Interviewer: The target is a fibronectin type-III domain of human Contactin-1: APTEVGVKVLSSSEISVHWEHVLEKIVESYQIRYWAAHDKEEAANRVQVTSQEYSARLENLLPDTQYFIEVGACNSAGCGPPSDMIEAFTKKAPPS

The starting minibinder is: SRELEEEEADLEELLDILEEAMEEAAREVRERGSKRAERILEILERMYIRAMQMLNRVQKRMRQ

Structure prediction before any mutation:
């Protein structure tokens, strides 16, 4: 599992996620799971990136909302244990 | 608070500086295959993540 994960809130709708690469050669991809705190984890969204990526951008998020984020390393056999869960709040949307 | 706002700004600037350094190191790896640049990039990536974690903690405190 990735041991270090960081998030940077970019806006009211976007969060950037970064992680340390798992150095094992069998890692083929990373899966980022994220969900709003008011939703059930079962409804988590997923983003998949190749093992050469160390970041992902989460888009179309709700404003002023708490999100939980986990990163897992994956291959053809499946995904290993996820990272520790990290939380972040999106920014408030500008007034309409 | 003013202290938290200053910490946030400093960390945001640090992230910008680290991004620039990481871009340069990545270029050296890509263009020259430099093992030194690969090592530097690894260190910078770790520092970047830790700075992001610090920023996240500051921002959570600002919400309280």
């Amino acid at each position: 599992a990735p041991t270090e994960v960081g998030v940077k809130v970019l806006s009211s709708s976007e969060i950037s996620v970064h992680w340390e690469h798992v150095l094992e050669k069998i890692v083929e991809s990373y899966q980022i799971r994220y969900w709003a705190a008011h939703d059930k984890e079962e409804a988590a969204n997923r983003v998949q990136v190749t093992s050469q990526e160390y970041s992902a951008r989460l888009e179309n998020l709700l404003p002023d909302t708490q999100y939980f984020i986990e990163v897992g390393a994956c291959n053809s056999a499946g995904c290993g244990p996820p990272s520790d869960m990290i939380e972040a709040f999106t920014k408030k949307a500008p007034p309409s | 608070s003013r202290e938290l706002e200053e910490e946030e700004a400093d960390l945001e600037e640090l992230l910008d500086i680290l991004e620039e350094a990481m871009e340069e190191a990545a270029r050296e790896v890509r263009e020259r295959g430099s093992k030194r640049a690969e090592r530097i990039l690894e260190i910078l990536e770790r520092m970047y993540i830790r700075a992001m974690q610090m920023l996240n903690r500051v921002q959570k405190r600002m919400r309280q």

Every structure and effect on binding here is computed, not measured.

What does M22Y do in the binder's first helix?

Designer: Met22 has no stable contact with the target, and predicted affinity is about the same after the substitution. Tyr22 rests against the target's Tyr54, but that contact apparently adds little. The starting design remains the parent sequence, on which the next trial builds.

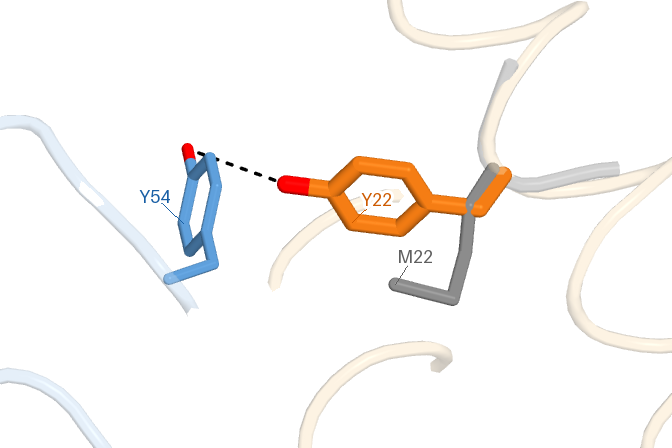
M22Y beside target Tyr54, with the old side chain gray, the new one orange and target residues blue. These views use one predicted model apiece and draw its polar contacts as dashes; the discussion ignores those that don't recur across predictions.

Interviewer: What about R32A, further along that helix?

Designer: Arg32 makes no lasting contact with the target. Computed binding is essentially unchanged, probably because alanine also stays out of the interface. The parent sequence keeps Arg32.

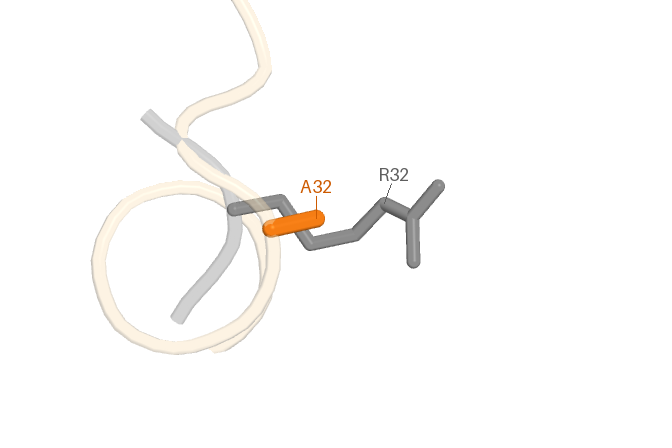
R32A, with no target residue near enough to draw.

Interviewer: How does E45R fare in the second helix?

Designer: Glu45 only grazes the target's Tyr54. The substitution is predicted to boost binding greatly. Arg45 both lies against that loop tyrosine and hydrogen-bonds to it, which suggests that a long side chain tipped with hydrogen-bond donors suits this spot. E45R enters the parent sequence.

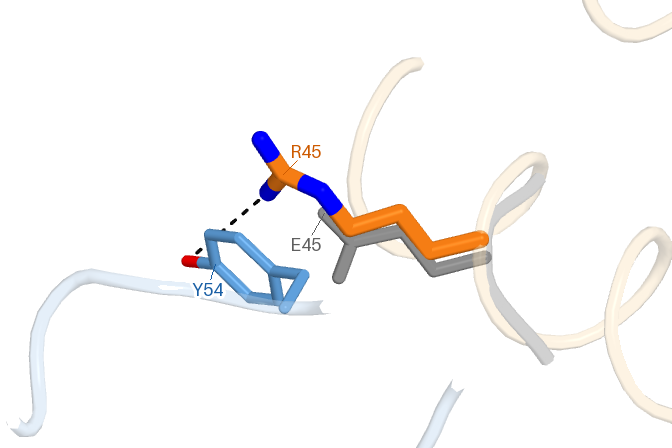
E45R beside target Tyr54.

Interviewer: And Q53H, in the same helix?

Designer: Gln53 hydrogen-bonds to the target's Glu4 and to the backbone of its Val5. With histidine, predicted affinity is far lower. No reliable bound arrangement emerges, so the new contacts are unknown. Perhaps a rigid ring cannot place its polar atoms where glutamine's flexible amide does. Gln53 stays.

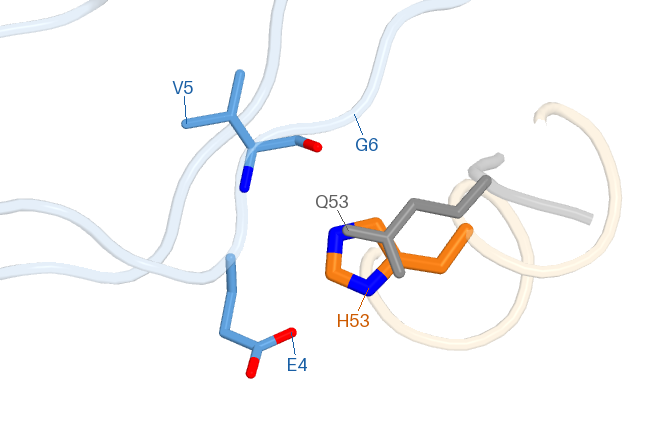
Q53H with target Glu4, Val5 and Gly6.

Interviewer: What happens with R45M?

Designer: Arg45 packs against and hydrogen-bonds to the target's Tyr54. Computed binding goes down sharply. Met45 still touches the tyrosine but loses the hydrogen bond and the charge, so length and nonpolar contact alone seem insufficient.

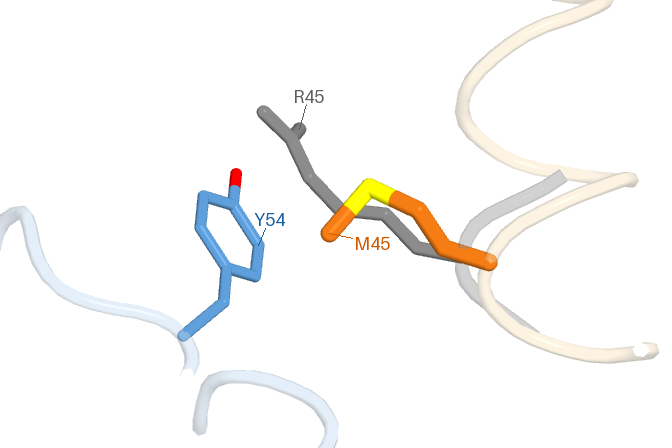
R45M next to target Tyr54.

Interviewer: And valine there, R45V?

Designer: This replaces the same arginine at the target's Tyr54, and it is expected to hurt binding badly. Val45 touches the tyrosine, as the binder's Leu41 now does, but cannot hydrogen-bond through its side chain. Further along, binder Asn56 switches its hydrogen bond from the backbone of target Glu87 to that of Val7. Binder Lys60 stops packing against target Glu87, and binder Arg63 loses its salt bridge to target Asp64. The short, branched residue may shift how the whole helix sits. Arg45 stays.

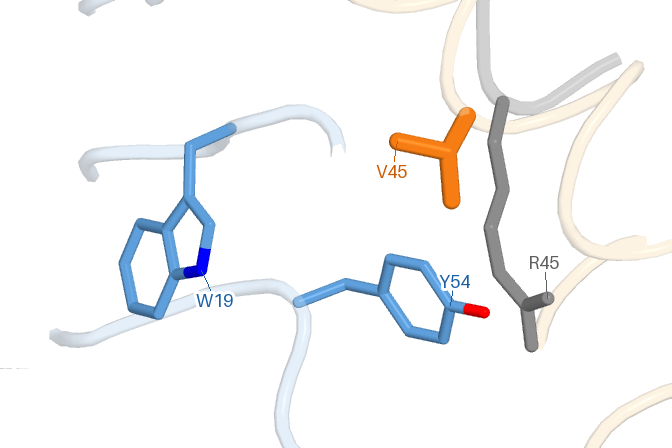
R45V with target Trp19 and Tyr54.

Interviewer: What does M52L do in the middle of that helix?

Designer: Met52 lies across the target's strand residues Gly6, Val7, Lys8 and His18. Predicted affinity is higher with leucine. It covers the same residues, while the binder's Leu15 loses contact with target Lys8. The contacts don't explain the gain, though a more compact, less flexible side chain may settle more easily on the strands. M52L is carried forward.

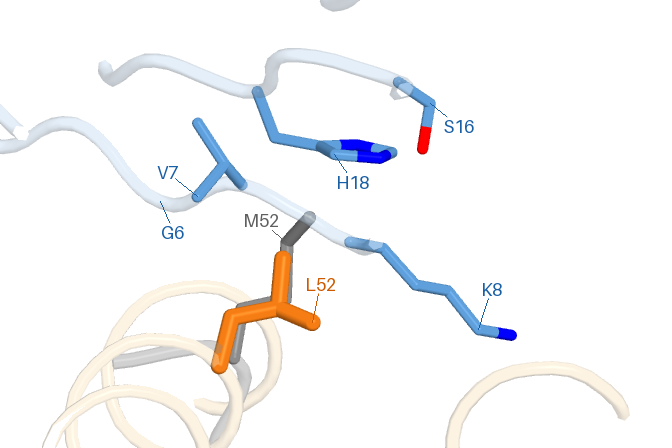
M52L with target Gly6, Val7, Lys8, Ser16 and His18.

Interviewer: How about R45P?

Designer: Arg45 holds the target's Tyr54, and proline is predicted to diminish binding severely. Pro45 has no persistent target contact. Lacking a backbone amide hydrogen, it may also distort the helix. The parent sequence is unchanged.

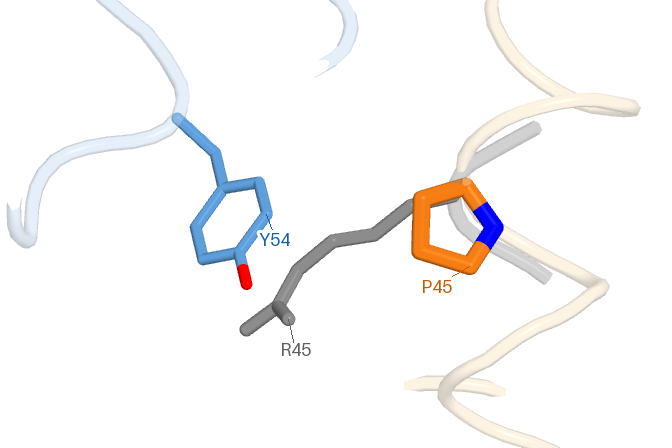
R45P near target Tyr54.

Interviewer: What comes of R63E, near the binder's C-terminus?

Designer: Arg63 forms a salt bridge with the target's Asp64 and leans on its Phe89. Computed binding goes down. Glu63 keeps neither contact, plausibly because the aspartate repels another negative charge. Arg63 is retained.

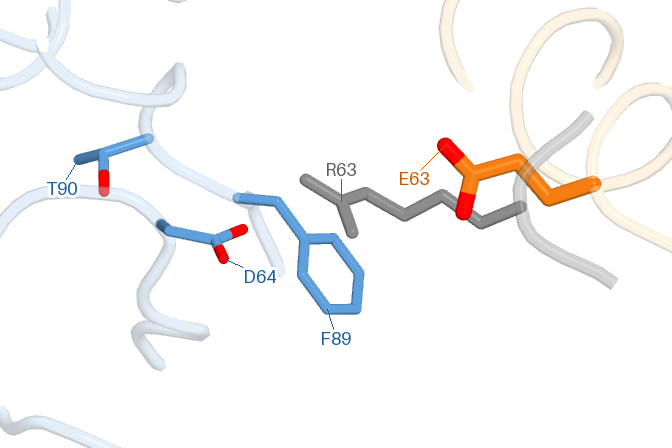
R63E with target Asp64, Phe89 and Thr90.

Interviewer: Back in the first helix, what does D16E do?

Designer: Asp16 has no regular partner on the target, and predicted affinity holds about level. Glu16 finds no partner either, so the extra length seems irrelevant. The substitution is not kept.

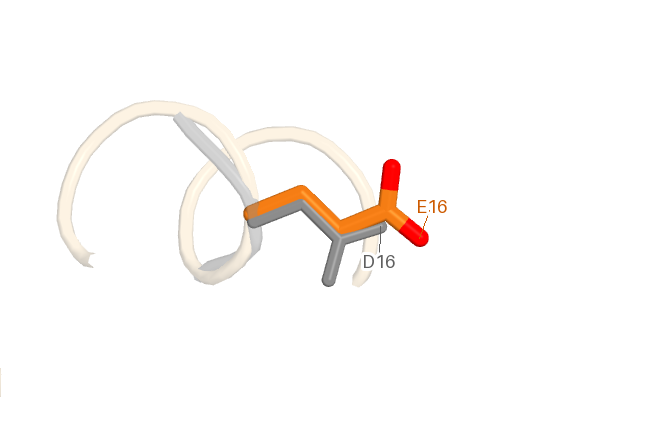
D16E, with no target residue close enough to show.

Interviewer: What about R45Y?

Designer: Arginine supplies packing and a hydrogen bond at the target's Tyr54, and exchanging it for tyrosine is expected to hurt binding. Tyr45 keeps the packing and hydrogen-bonds to the backbones of target Trp19 and Tyr54, while binder Gln53 gains contact with target Val5. Those polar bonds may explain why the loss is milder than with methionine, valine or proline, but added contacts do not guarantee a better design. Arg45 remains.

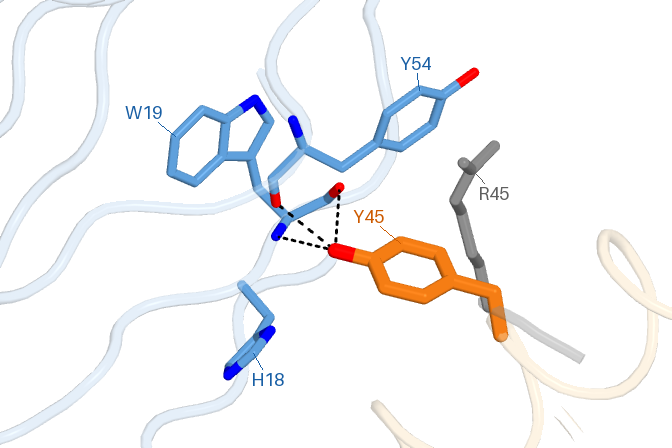
R45Y with target His18, Trp19 and Tyr54.

Interviewer: And K60V, toward the end of the second helix?

Designer: Lys60 lies against the target's Glu87 and forms a salt bridge with it. Computed binding goes up with valine. Val60 keeps the packing without the charge pair, and binder Arg63 gains a hydrogen bond to the backbone of target Thr90. The salt bridge may have been worth little, as is common near solvent, and a smaller side chain may let this end of the helix settle better. K60V joins the parent sequence.

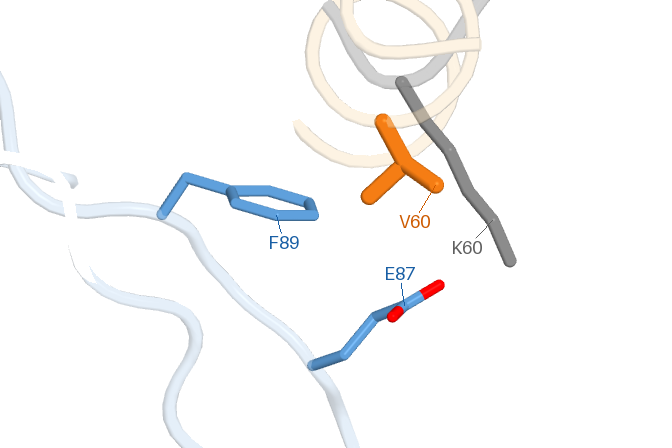
K60V with target Glu87 and Phe89.

Interviewer: What is the effect of R46N?

Designer: In the parent sequence, Arg46 rests against the target's loop residue Glu20. Predicted affinity hardly moves. Asn46 only brushes the glutamate, suggesting that this contact contributes little. Arg46 stays.

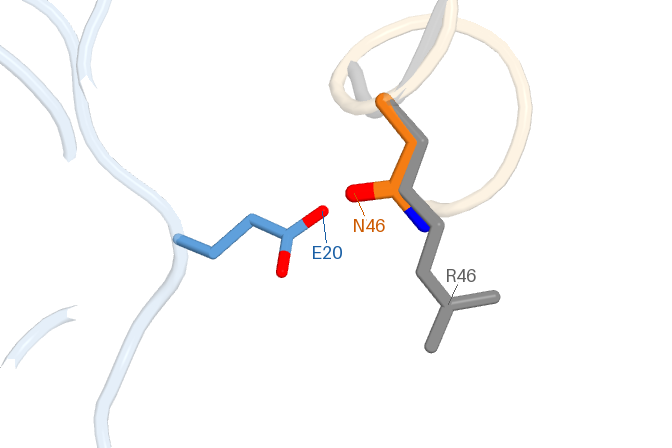
R46N beside target Glu20.

Interviewer: How does L52A turn out?

Designer: Leu52 covers the target's Gly6, Val7, Lys8 and His18. With alanine, computed binding is about the same. Ala52 reaches only Gly6, but binder Leu15 now meets target Lys8 and binder Asn56 meets target Val7. These neighbors may make up for the lost packing. The parent sequence keeps leucine.

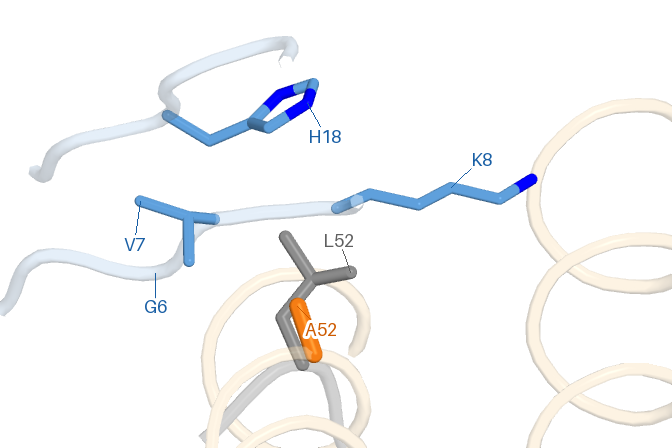
L52A with target Gly6, Val7, Lys8 and His18.

Interviewer: And restoring methionine, L52M?

Designer: Leu52 sits on that same strand patch, and the reversal is predicted to diminish binding. Met52 touches the same target residues, and binder Leu15 regains target Lys8. The result agrees with the earlier comparison, and may reflect methionine's length or flexibility, since no contact is lost.

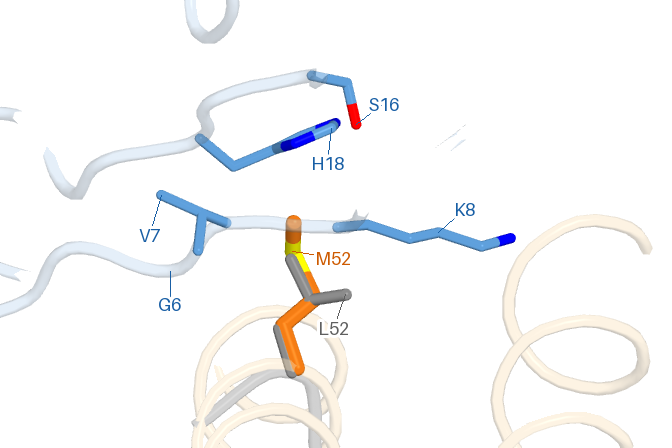
L52M with target Gly6, Val7, Lys8, Ser16 and His18.

Interviewer: What does R63K change?

Designer: Arg63 now engages the target's Asp64, Phe89 and Thr90 backbone. Predicted affinity is similar with lysine, which keeps the salt bridge and the contact with Phe89 but drops the backbone hydrogen bond. Taken with R63E, this suggests that positive charge and packing matter more than that bond, which is therefore unlikely to explain the K60V gain alone. Arg63 remains.

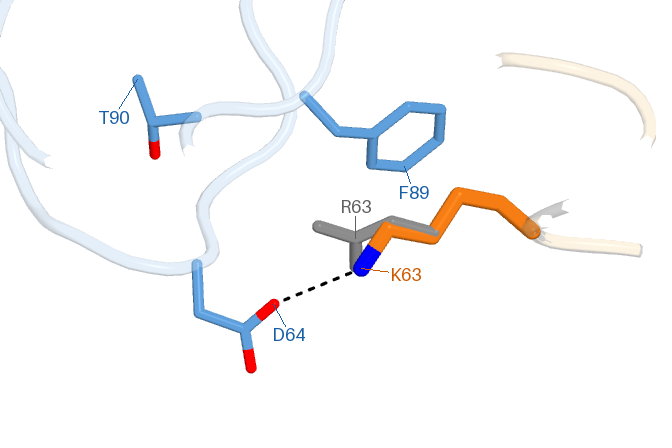
R63K with target Asp64, Phe89 and Thr90.

Interviewer: What about returning to glutamate with R45E?

Designer: Arg45 still packs against and hydrogen-bonds to the target's Tyr54. Predicted affinity is lower with glutamate, which scarcely reaches the tyrosine. Binder Ile49 also loses contact with target Val5, while binder Asn56 picks up target Val7. The weaker hold on Tyr54 is the likely cause, and arginine stays.

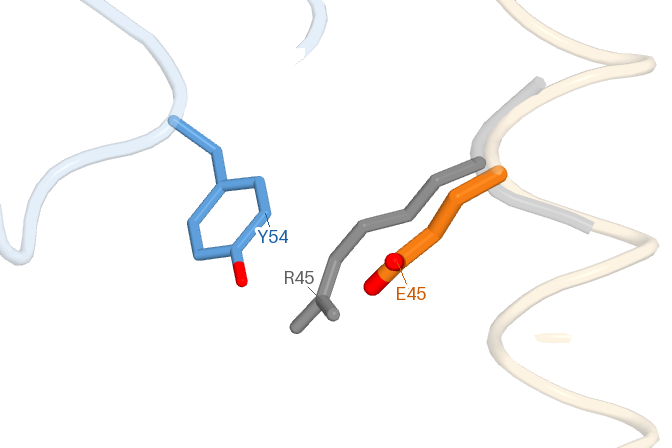
R45E beside target Tyr54.

Interviewer: And L52F?

Designer: Leu52 lies over the target's Gly6, Val7, Lys8 and His18. Computed binding goes down steeply with phenylalanine. The binder cannot be placed with confidence, so there are no contacts to interpret. Since alanine is tolerated, the large, rigid ring may simply not fit between helix and strands. Leu52 is retained.

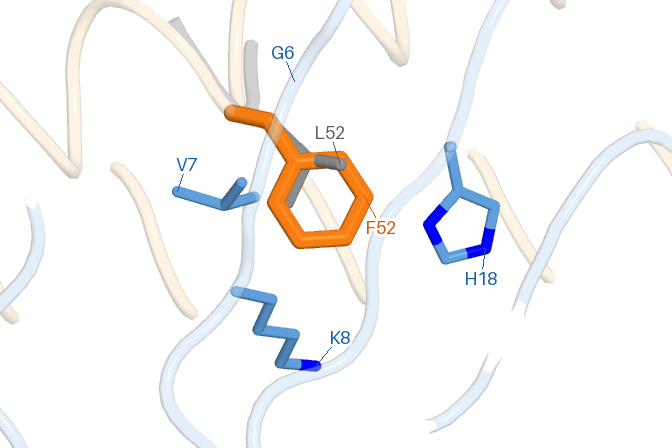
L52F with target Gly6, Val7, Lys8 and His18.

Interviewer: Which design is best overall?

Designer: The one carrying E45R, M52L and K60V. Its predicted affinity is far higher than that of the starting design, and its interface is modelled with confidence. Its sequence is: SRELEEEEADLEELLDILEEAMEEAAREVRERGSKRAERILEILRRMYIRALQMLNRVQVRMRQ

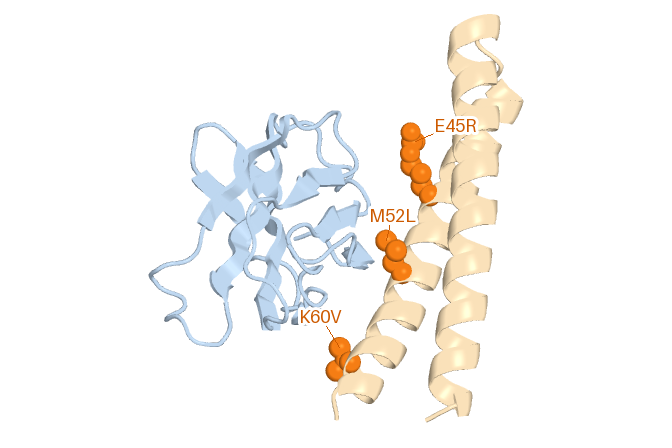
The whole final complex, with the target pale blue, the binder pale orange and side chains that differ from the start as orange spheres.

Interviewer: What does this target want from a binder?

Designer: The predictions favor a helix laid along the target's strands and reaching the loops at either end. At binder position 45 they favor arginine, which combines packing and hydrogen bonding at target Tyr54. Position 52 suits a compact nonpolar residue over target Gly6, with leucine and alanine about equal. Position 53 favors glutamine, bonding to target Glu4 and the Val5 backbone, although histidine is the only alternative tried. At position 60, valine is preferred to lysine against target Glu87, and position 63 suits a long, positive side chain beside target Asp64 and Phe89.

The binder's Glu19 also pairs with target Lys8, its Tyr48 and Ile49 pack around target His18, and its Asn56 bonds to the backbone of target Glu87, but no trial tests their importance. The substitutions at binder positions 16, 22, 32 and 46 make little predicted difference.

The predictions argue most strongly against methionine, valine or proline at 45, phenylalanine at 52 and histidine at 53. They also disfavor tyrosine or glutamate at 45, methionine at 52 and a negative charge at 63.